Designing a minibinder for a bacterial cyclophilin-like domain

How can a pair of helices cover exposed aromatic rings while also satisfying the charged and polar groups between them? That is the problem posed by this site on a bacterial cyclophilin-like domain-containing protein, where strands and loops mix tryptophan and tyrosine with acids, amides and arginine. Every gain, loss or lack of change described here, like every structure, is computed rather than measured.

Target sequence: MGCAPHSTEPNPAESTENIAAMPAPAPQNSREDTANQISIRAGETVFTATLADNSSAQALKDLLRAGPLTVDLHDYNNMEKVGTLGTTLPENDERITTGPGDLILYQGNSLCIYYDTNTWDFTRLGKINGVTQAELKQALGEGDISVTLELLIPQ

Starting binder, 67 residues: DEKLEEALEKIEKDYEKLQKNAEQSYKELMEKHGGKPSEEDLKDFLDFIEYHTEFFLANAAEILAAL

Predicted structure:
Amino acid sequence: MGCAPHSTEPNPAESTENIAAMPAPAPQNSREDTANQISIRAGETVFTATLADNSSAQALKDLLRAGPLTVDLHDYNNMEKVGTLGTTLPENDERITTGPGDLILYQGNSLCIYYDTNTWDFTRLGKINGVTQAELKQALGEGDISVTLELLIPQ
Amino acid sequence: DEKLEEALEKIEKDYEKLQKNAEQSYKELMEKHGGKPSEEDLKDFLDFIEYHTEFFLANAAEILAAL
Repeated sequence: MGCAPHSTEPNPAESTENIAAMPAPAPQNSREDTANQISIRAGETVFTATLADNSSAQALKDLLRAGPLTVDLHDYNNMEKVGTLGTTLPENDERITTGPGDLILYQGNSLCIYYDTNTWDFTRLGKINGVTQAELKQALGEGDISVTLELLIPQ
Repeated sequence: DEKLEEALEKIEKDYEKLQKNAEQSYKELMEKHGGKPSEEDLKDFLDFIEYHTEFFLANAAEILAAL
């Protein structure tokens, strides 16, 4: 039965709403804000990542407000890339099992980008959006690589 | 001198975390295998702990080298 369109009522909302808001409420507004998004450039590949909601990730974001940050990463056991941030950030260690794209702060001063699973007490900084292990390994390579982190929203 | 003391305190904290993590991981290994991990499971566990131990040592050396 299509009376479901009961909708004979013109609830089409359109009519009385909107008090006001702009015509495009929402949409794309604060909920679509990318203030917690960063880019990670590795050679010719650029990933985006979503930062976690904790003081460690906020401290990383604060570093990136001063400009892009380049981290020299080394591969460990084909499981992750790891390198020093050059400074110590607040730690919020939790028992975490990592997966592809996890961004981890280890021992307060090291950035790890994980390919694989590792269960340990880590601080989560964020996660690379929408990647597979294979895509990460291809982009980051088997050896040392420098990556550049940068805020996606202009300051 | 203050930088040295801060560096040593950080290293000590990292070592304490390594010890607690290793103990926790051992308990998890035993629980996963009902108290009877195979020799291969034990070897994989020891390699896993060795990884974190080597990371701790390398990071400690880097912290000291930055002084």

Each variant makes replacements in the template, the best binder so far, and is compared with it. Replacements carry forward only where stated.

What happens when binder tyrosine 51, in the second helix, changes to isoleucine?

Result: The replacement is predicted to impair binding severely. Tyr51 rests against target Tyr76 and hydrogen-bonds to target Glu80. Isoleucine keeps the Tyr76 contact but has no hydroxyl for Glu80, and the binder shifts, suggesting that tyrosine helps to position it.

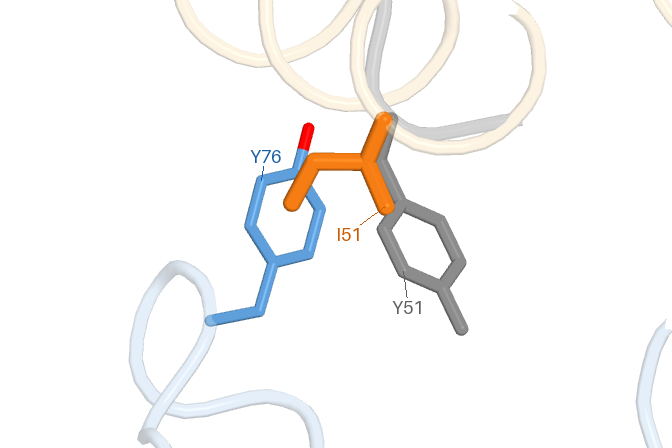
Tyrosine 51 to isoleucine beside target Tyr76, with the old binder overlaid on the new pose, the old side chain gray, the new one orange and the target's residues blue. Only one of the repeated predictions is pictured each time, with dashes for its possible hydrogen bonds; some don't hold up in repeat predictions, and the text doesn't count them.

How does changing glutamate 54 to valine, a turn farther along, affect the design?

Result: Predicted binding is essentially unchanged. Glu54 hydrogen-bonds to target Tyr76, whereas valine finds no lasting partner, so that bond appears dispensable.

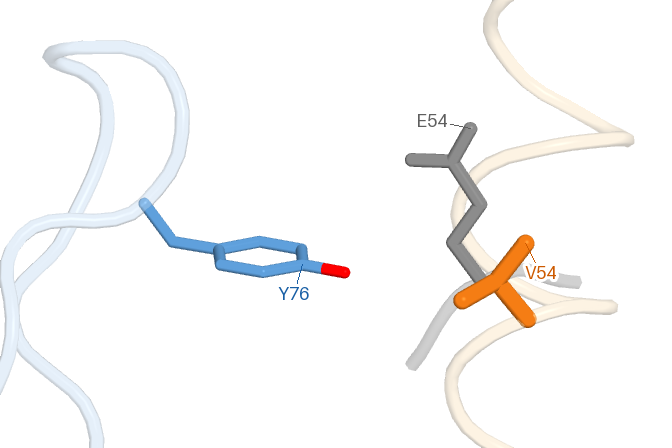
Glutamate 54 to valine beside target Tyr76.

What follows from changing lysine 10 to glutamine in the first helix and histidine 52 to tyrosine in the second?

Result: The pair is predicted to improve binding, and both replacements enter the template. Tyr52 keeps histidine's packing against target Tyr106 and Trp120, gives up the Phe122 contact, and hydrogen-bonds to Asn118 instead of Tyr106. Gln10 loses lysine's bond to the backbone of target Gln107, and binder Asp14 no longer lies near the like charge of target Glu91. Tyrosine's longer reach or reduced repulsion may help, but neither replacement is tested alone.

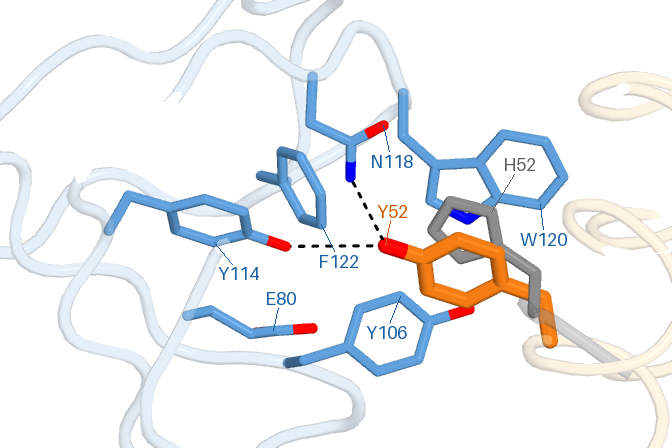
Histidine 52 to tyrosine among target Tyr106, Asn118, Trp120 and Phe122.

What if leucine 18 changes to phenylalanine and tyrosine 51 to tryptophan?

Result: This variant is predicted to impair binding greatly. In the template, Leu18 on the first helix lies against target Trp120, while Tyr51 engages target Tyr76 and Glu80. The larger side chains may not fit, but the variant cannot be placed reliably, leaving its contacts unknown.

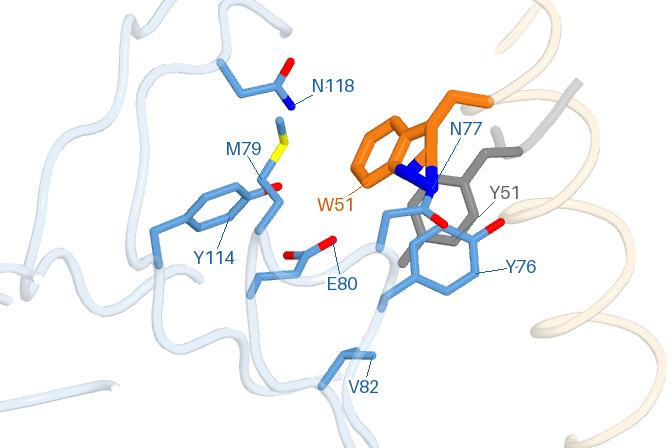
Tyrosine 51 to tryptophan near target Tyr76, Glu80 and Val82.

How does the binder respond to changing glutamine 24 to lysine and phenylalanine 55 to histidine?

Result: Together they are predicted to impair binding sharply. Lys24 stays against target Arg95 and adds a salt bridge to Asp121. Phe55 covers target Val82, Tyr106 and Gln107, whereas histidine packs only against Tyr106 and hydrogen-bonds to Ser110. Binder Asp14 also returns to the vicinity of target Glu91. The new polar bonds apparently cannot offset lost packing and renewed repulsion.

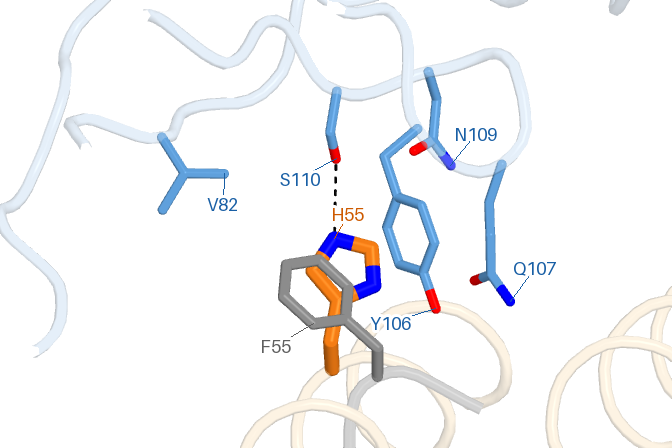
Phenylalanine 55 to histidine near target Val82, Tyr106, Gln107 and Ser110.

What comes of changing alanine 22 to glutamine and threonine 53 to serine?

Result: The combination is predicted to impair binding. Binder position 22 only grazes target Trp120 before and after, and position 53 has no steady partner. Binder Leu18 stops packing against Trp120, but the contacts offer no firm explanation.

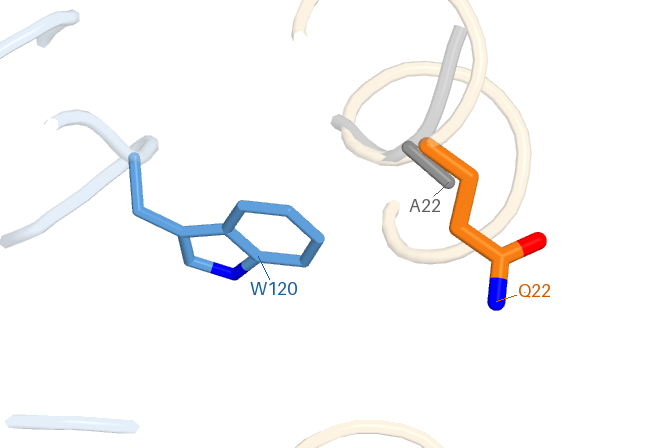
Alanine 22 to glutamine beside target Trp120, with the old binder overlaid on the new pose.

What if alanine 22 to glutamine is paired with phenylalanine 55 to methionine?

Result: This pairing is predicted to impair binding severely. Gln22 again just brushes target Trp120, while Met55 retains target Tyr106 but loses Val82 and Gln107. Histidine loses the same packing, which suggests that a broad, nonpolar ring suits this patch, although neither variant isolates position 55.

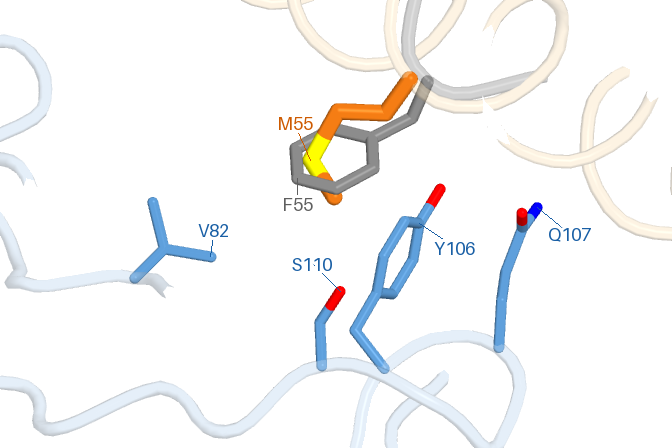
Phenylalanine 55 to methionine near target Val82, Tyr106 and Gln107.

What does changing tyrosine 52 to tryptophan do?

Result: Tryptophan is predicted to impair binding greatly. It keeps target Tyr106 and Trp120 and adds Phe122, but loses the hydrogen bond to Asn118. A well-placed hydroxyl seems more valuable here than extra aromatic surface.

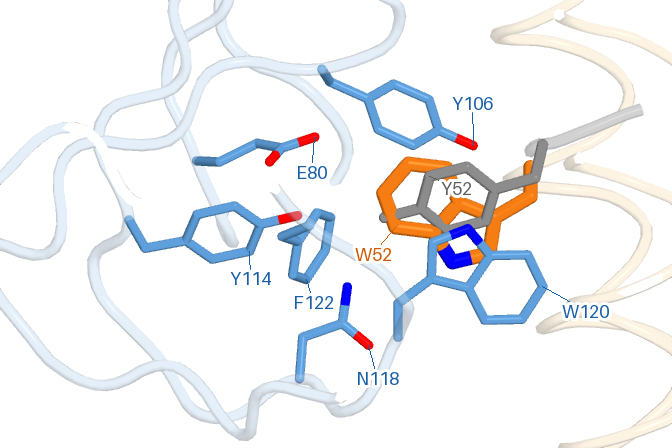
Tyrosine 52 to tryptophan among target Tyr106, Asn118, Trp120 and Phe122.

How does a variant fare that changes glutamate 28 to valine and tyrosine 52 to leucine?

Result: These replacements are predicted to impair binding severely. Valine cannot reproduce Glu28's salt bridge with target Arg95, and leucine lacks both the ring that meets target Tyr106 and Trp120 and the hydroxyl for Asn118. Either loss could matter, but no dependable arrangement of the complex emerges.

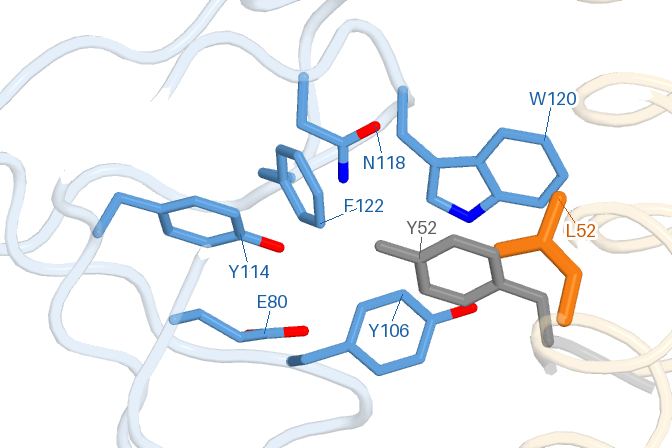
Tyrosine 52 to leucine near target Tyr106, Asn118 and Trp120, with the variant overlaid on the template's pose.

What is the effect of changing leucine 18 to asparagine and tyrosine 51 to tryptophan?

Result: The variant is predicted to impair binding. Asn18 only skims target Tyr106 and Trp120, where leucine packs against the latter. Trp51 keeps target Tyr76 and adds Val82 but loses the Glu80 bond. Isoleucine lacks that bond too, consistent with a preference for tyrosine, though Asn18 may share responsibility.

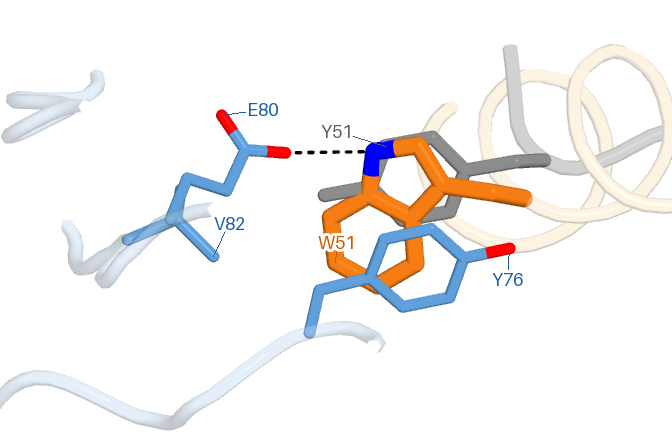
Tyrosine 51 to tryptophan beside target Tyr76, Glu80 and Val82.

What happens on changing phenylalanine 48 to lysine in the second helix?

Result: Lysine is predicted to improve binding and joins the template. Like phenylalanine, it lies against target Trp120, but it also hydrogen-bonds to Asn118 and the Thr119 backbone. A hydrocarbon stem with a polar tip plausibly suits this mixed surface. The gain comes even though binder Leu18 loses its packing against target Trp120 and binder Ser25 its bond to target Arg95.

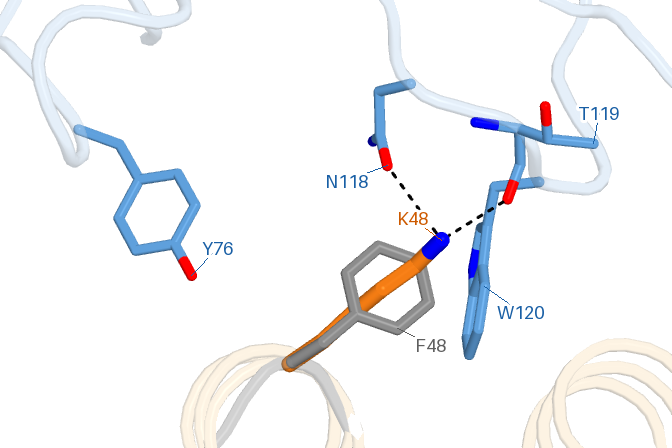
Phenylalanine 48 to lysine beside target Asn118, Thr119 and Trp120.

How does changing glutamine 24 to methionine turn out?

Result: The predicted effect on binding is neutral. Both side chains lean on target Arg95, so the amide seems unnecessary. Binder Leu18 regains its packing with target Trp120 without evident benefit.

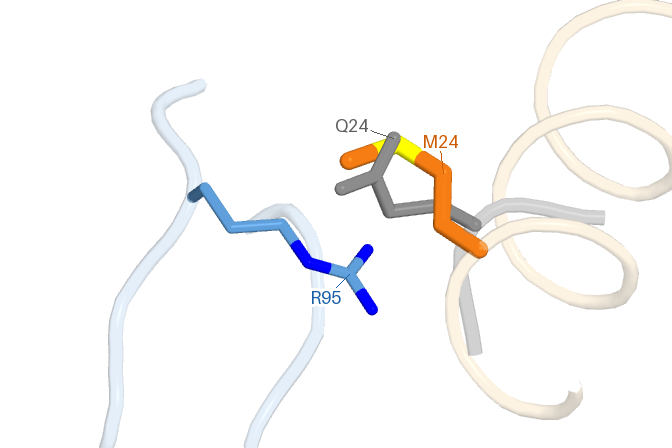
Glutamine 24 to methionine beside target Arg95.

What about changing lysine 48 to arginine?

Result: Arginine is predicted to impair binding. It preserves the positive charge and the bond to target Asn118, but loses the Thr119 backbone bond and Trp120 packing. Lysine's advantage therefore seems to depend on its shape.

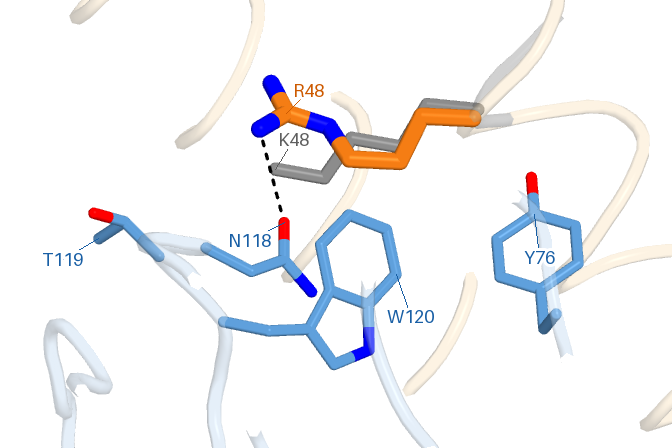
Lysine 48 to arginine beside target Asn118, Thr119 and Trp120.

What follows from changing lysine 13 to glutamate in the first helix?

Result: Binding is predicted to stay about the same. Neither side chain holds a persistent target contact in this template, which may explain why reversing the charge is tolerated. Binder Leu18 again settles against target Trp120.

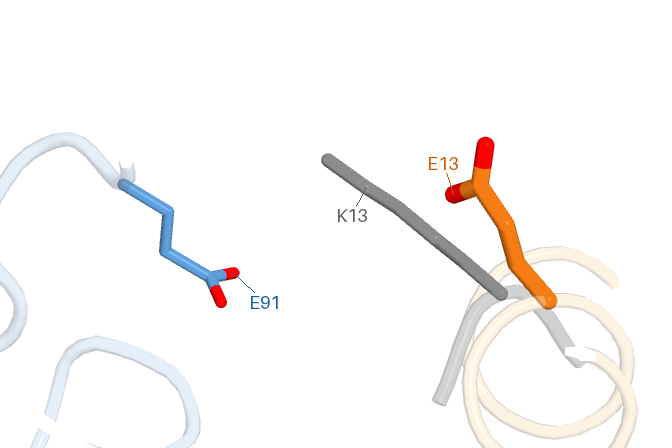
Lysine 13 to glutamate near target Glu91.

How does the design respond to changing asparagine 59 to tryptophan?

Result: Little difference in binding is predicted. Asn59 rests on target Gln107 and hydrogen-bonds to Asn109, while tryptophan packs against both. Added surface may compensate for the lost bond.

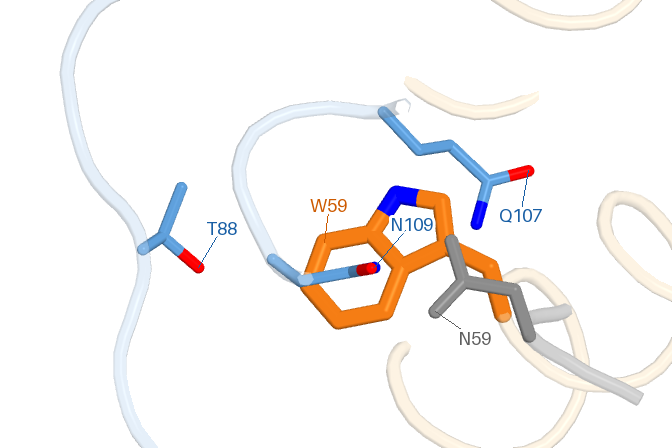
Asparagine 59 to tryptophan near target Thr88, Gln107 and Asn109.

What if glutamine 10 changes to tryptophan and leucine 18 to glutamate?

Result: The two are predicted to impair binding greatly. Binder position 10 goes from no steady contact to brushing target Thr88. Glu18 hydrogen-bonds to target Tyr106 and Trp120, where leucine only grazes Trp120. These contacts do not explain the loss, though stripping water from a carboxylate could cost more than its bonds repay.

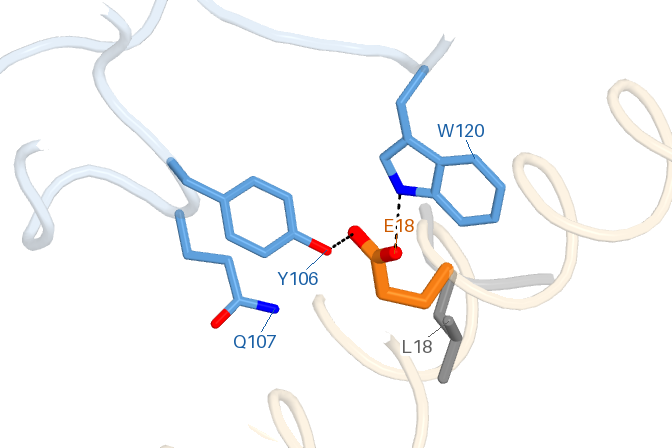
Leucine 18 to glutamate near target Tyr106, Gln107 and Trp120.

What comes of changing alanine 22 to lysine and isoleucine 63 to arginine?

Result: This variant is predicted to improve binding and becomes the template. Lys22, like alanine, scarcely meets target Trp120. Near the end of the second helix, Ile63 has no steady partner, whereas Arg63 hydrogen-bonds to target Thr88 and the Gln107 backbone. Binder Gln10 gains a bond to target Glu91, and binder Asp14 packs against Gln107 as binder Asn59 ceases to. Arginine's reach into these loops is a plausible cause, but the replacements are not tested separately.

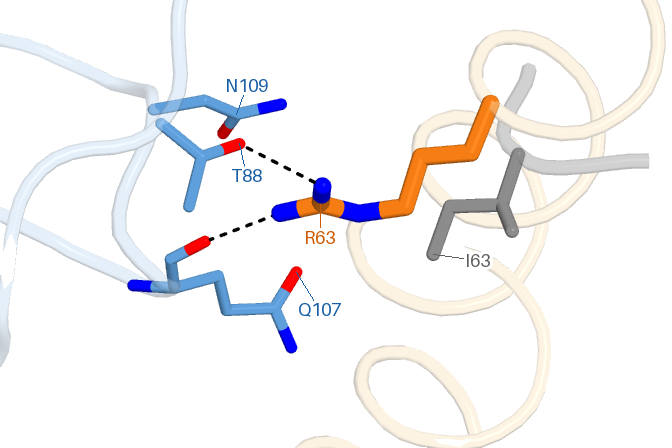
Isoleucine 63 to arginine near target Thr88, Gln107 and Asn109.

The best design overall combines lysine 10 to glutamine, alanine 22 to lysine, phenylalanine 48 to lysine, histidine 52 to tyrosine and isoleucine 63 to arginine. Together, these are predicted to improve binding greatly over the start.

Final binder: DEKLEEALEQIEKDYEKLQKNKEQSYKELMEKHGGKPSEEDLKDFLDKIEYYTEFFLANAAERLAAL

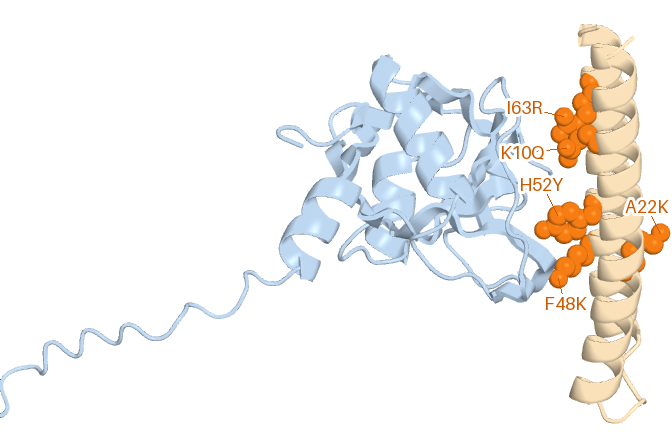
The whole final complex, with the target pale blue, the binder pale orange and side chains that differ from the start as orange spheres.

For this target, the predictions favor an aromatic center on the binder's second helix: Tyr51 against target Tyr76, Tyr52 against Tyr106 and Trp120 with a bond to Asn118, and Phe55 across Val82, Tyr106 and Gln107. On either side, they favor long hydrogen-bond donors that reach the target's backbone, namely Lys48 and, less certainly, Arg63. The first helix supplies polar partners, with Gln10, Lys13 and Lys17 facing the target's acidic loop around Glu91, and Asn21 and Glu28 engaging target Arg95, although their individual worth is not established.

Binder positions 13, 24, 54 and 59 tolerate the single replacements tried. The predictions argue against replacing the central rings, even with larger ones, and against arginine at 48, and every variant that alters Leu18 also fares worse, though always with a second replacement. New bonds alone do not ensure a predicted gain, and they look most useful when the central packing stays intact.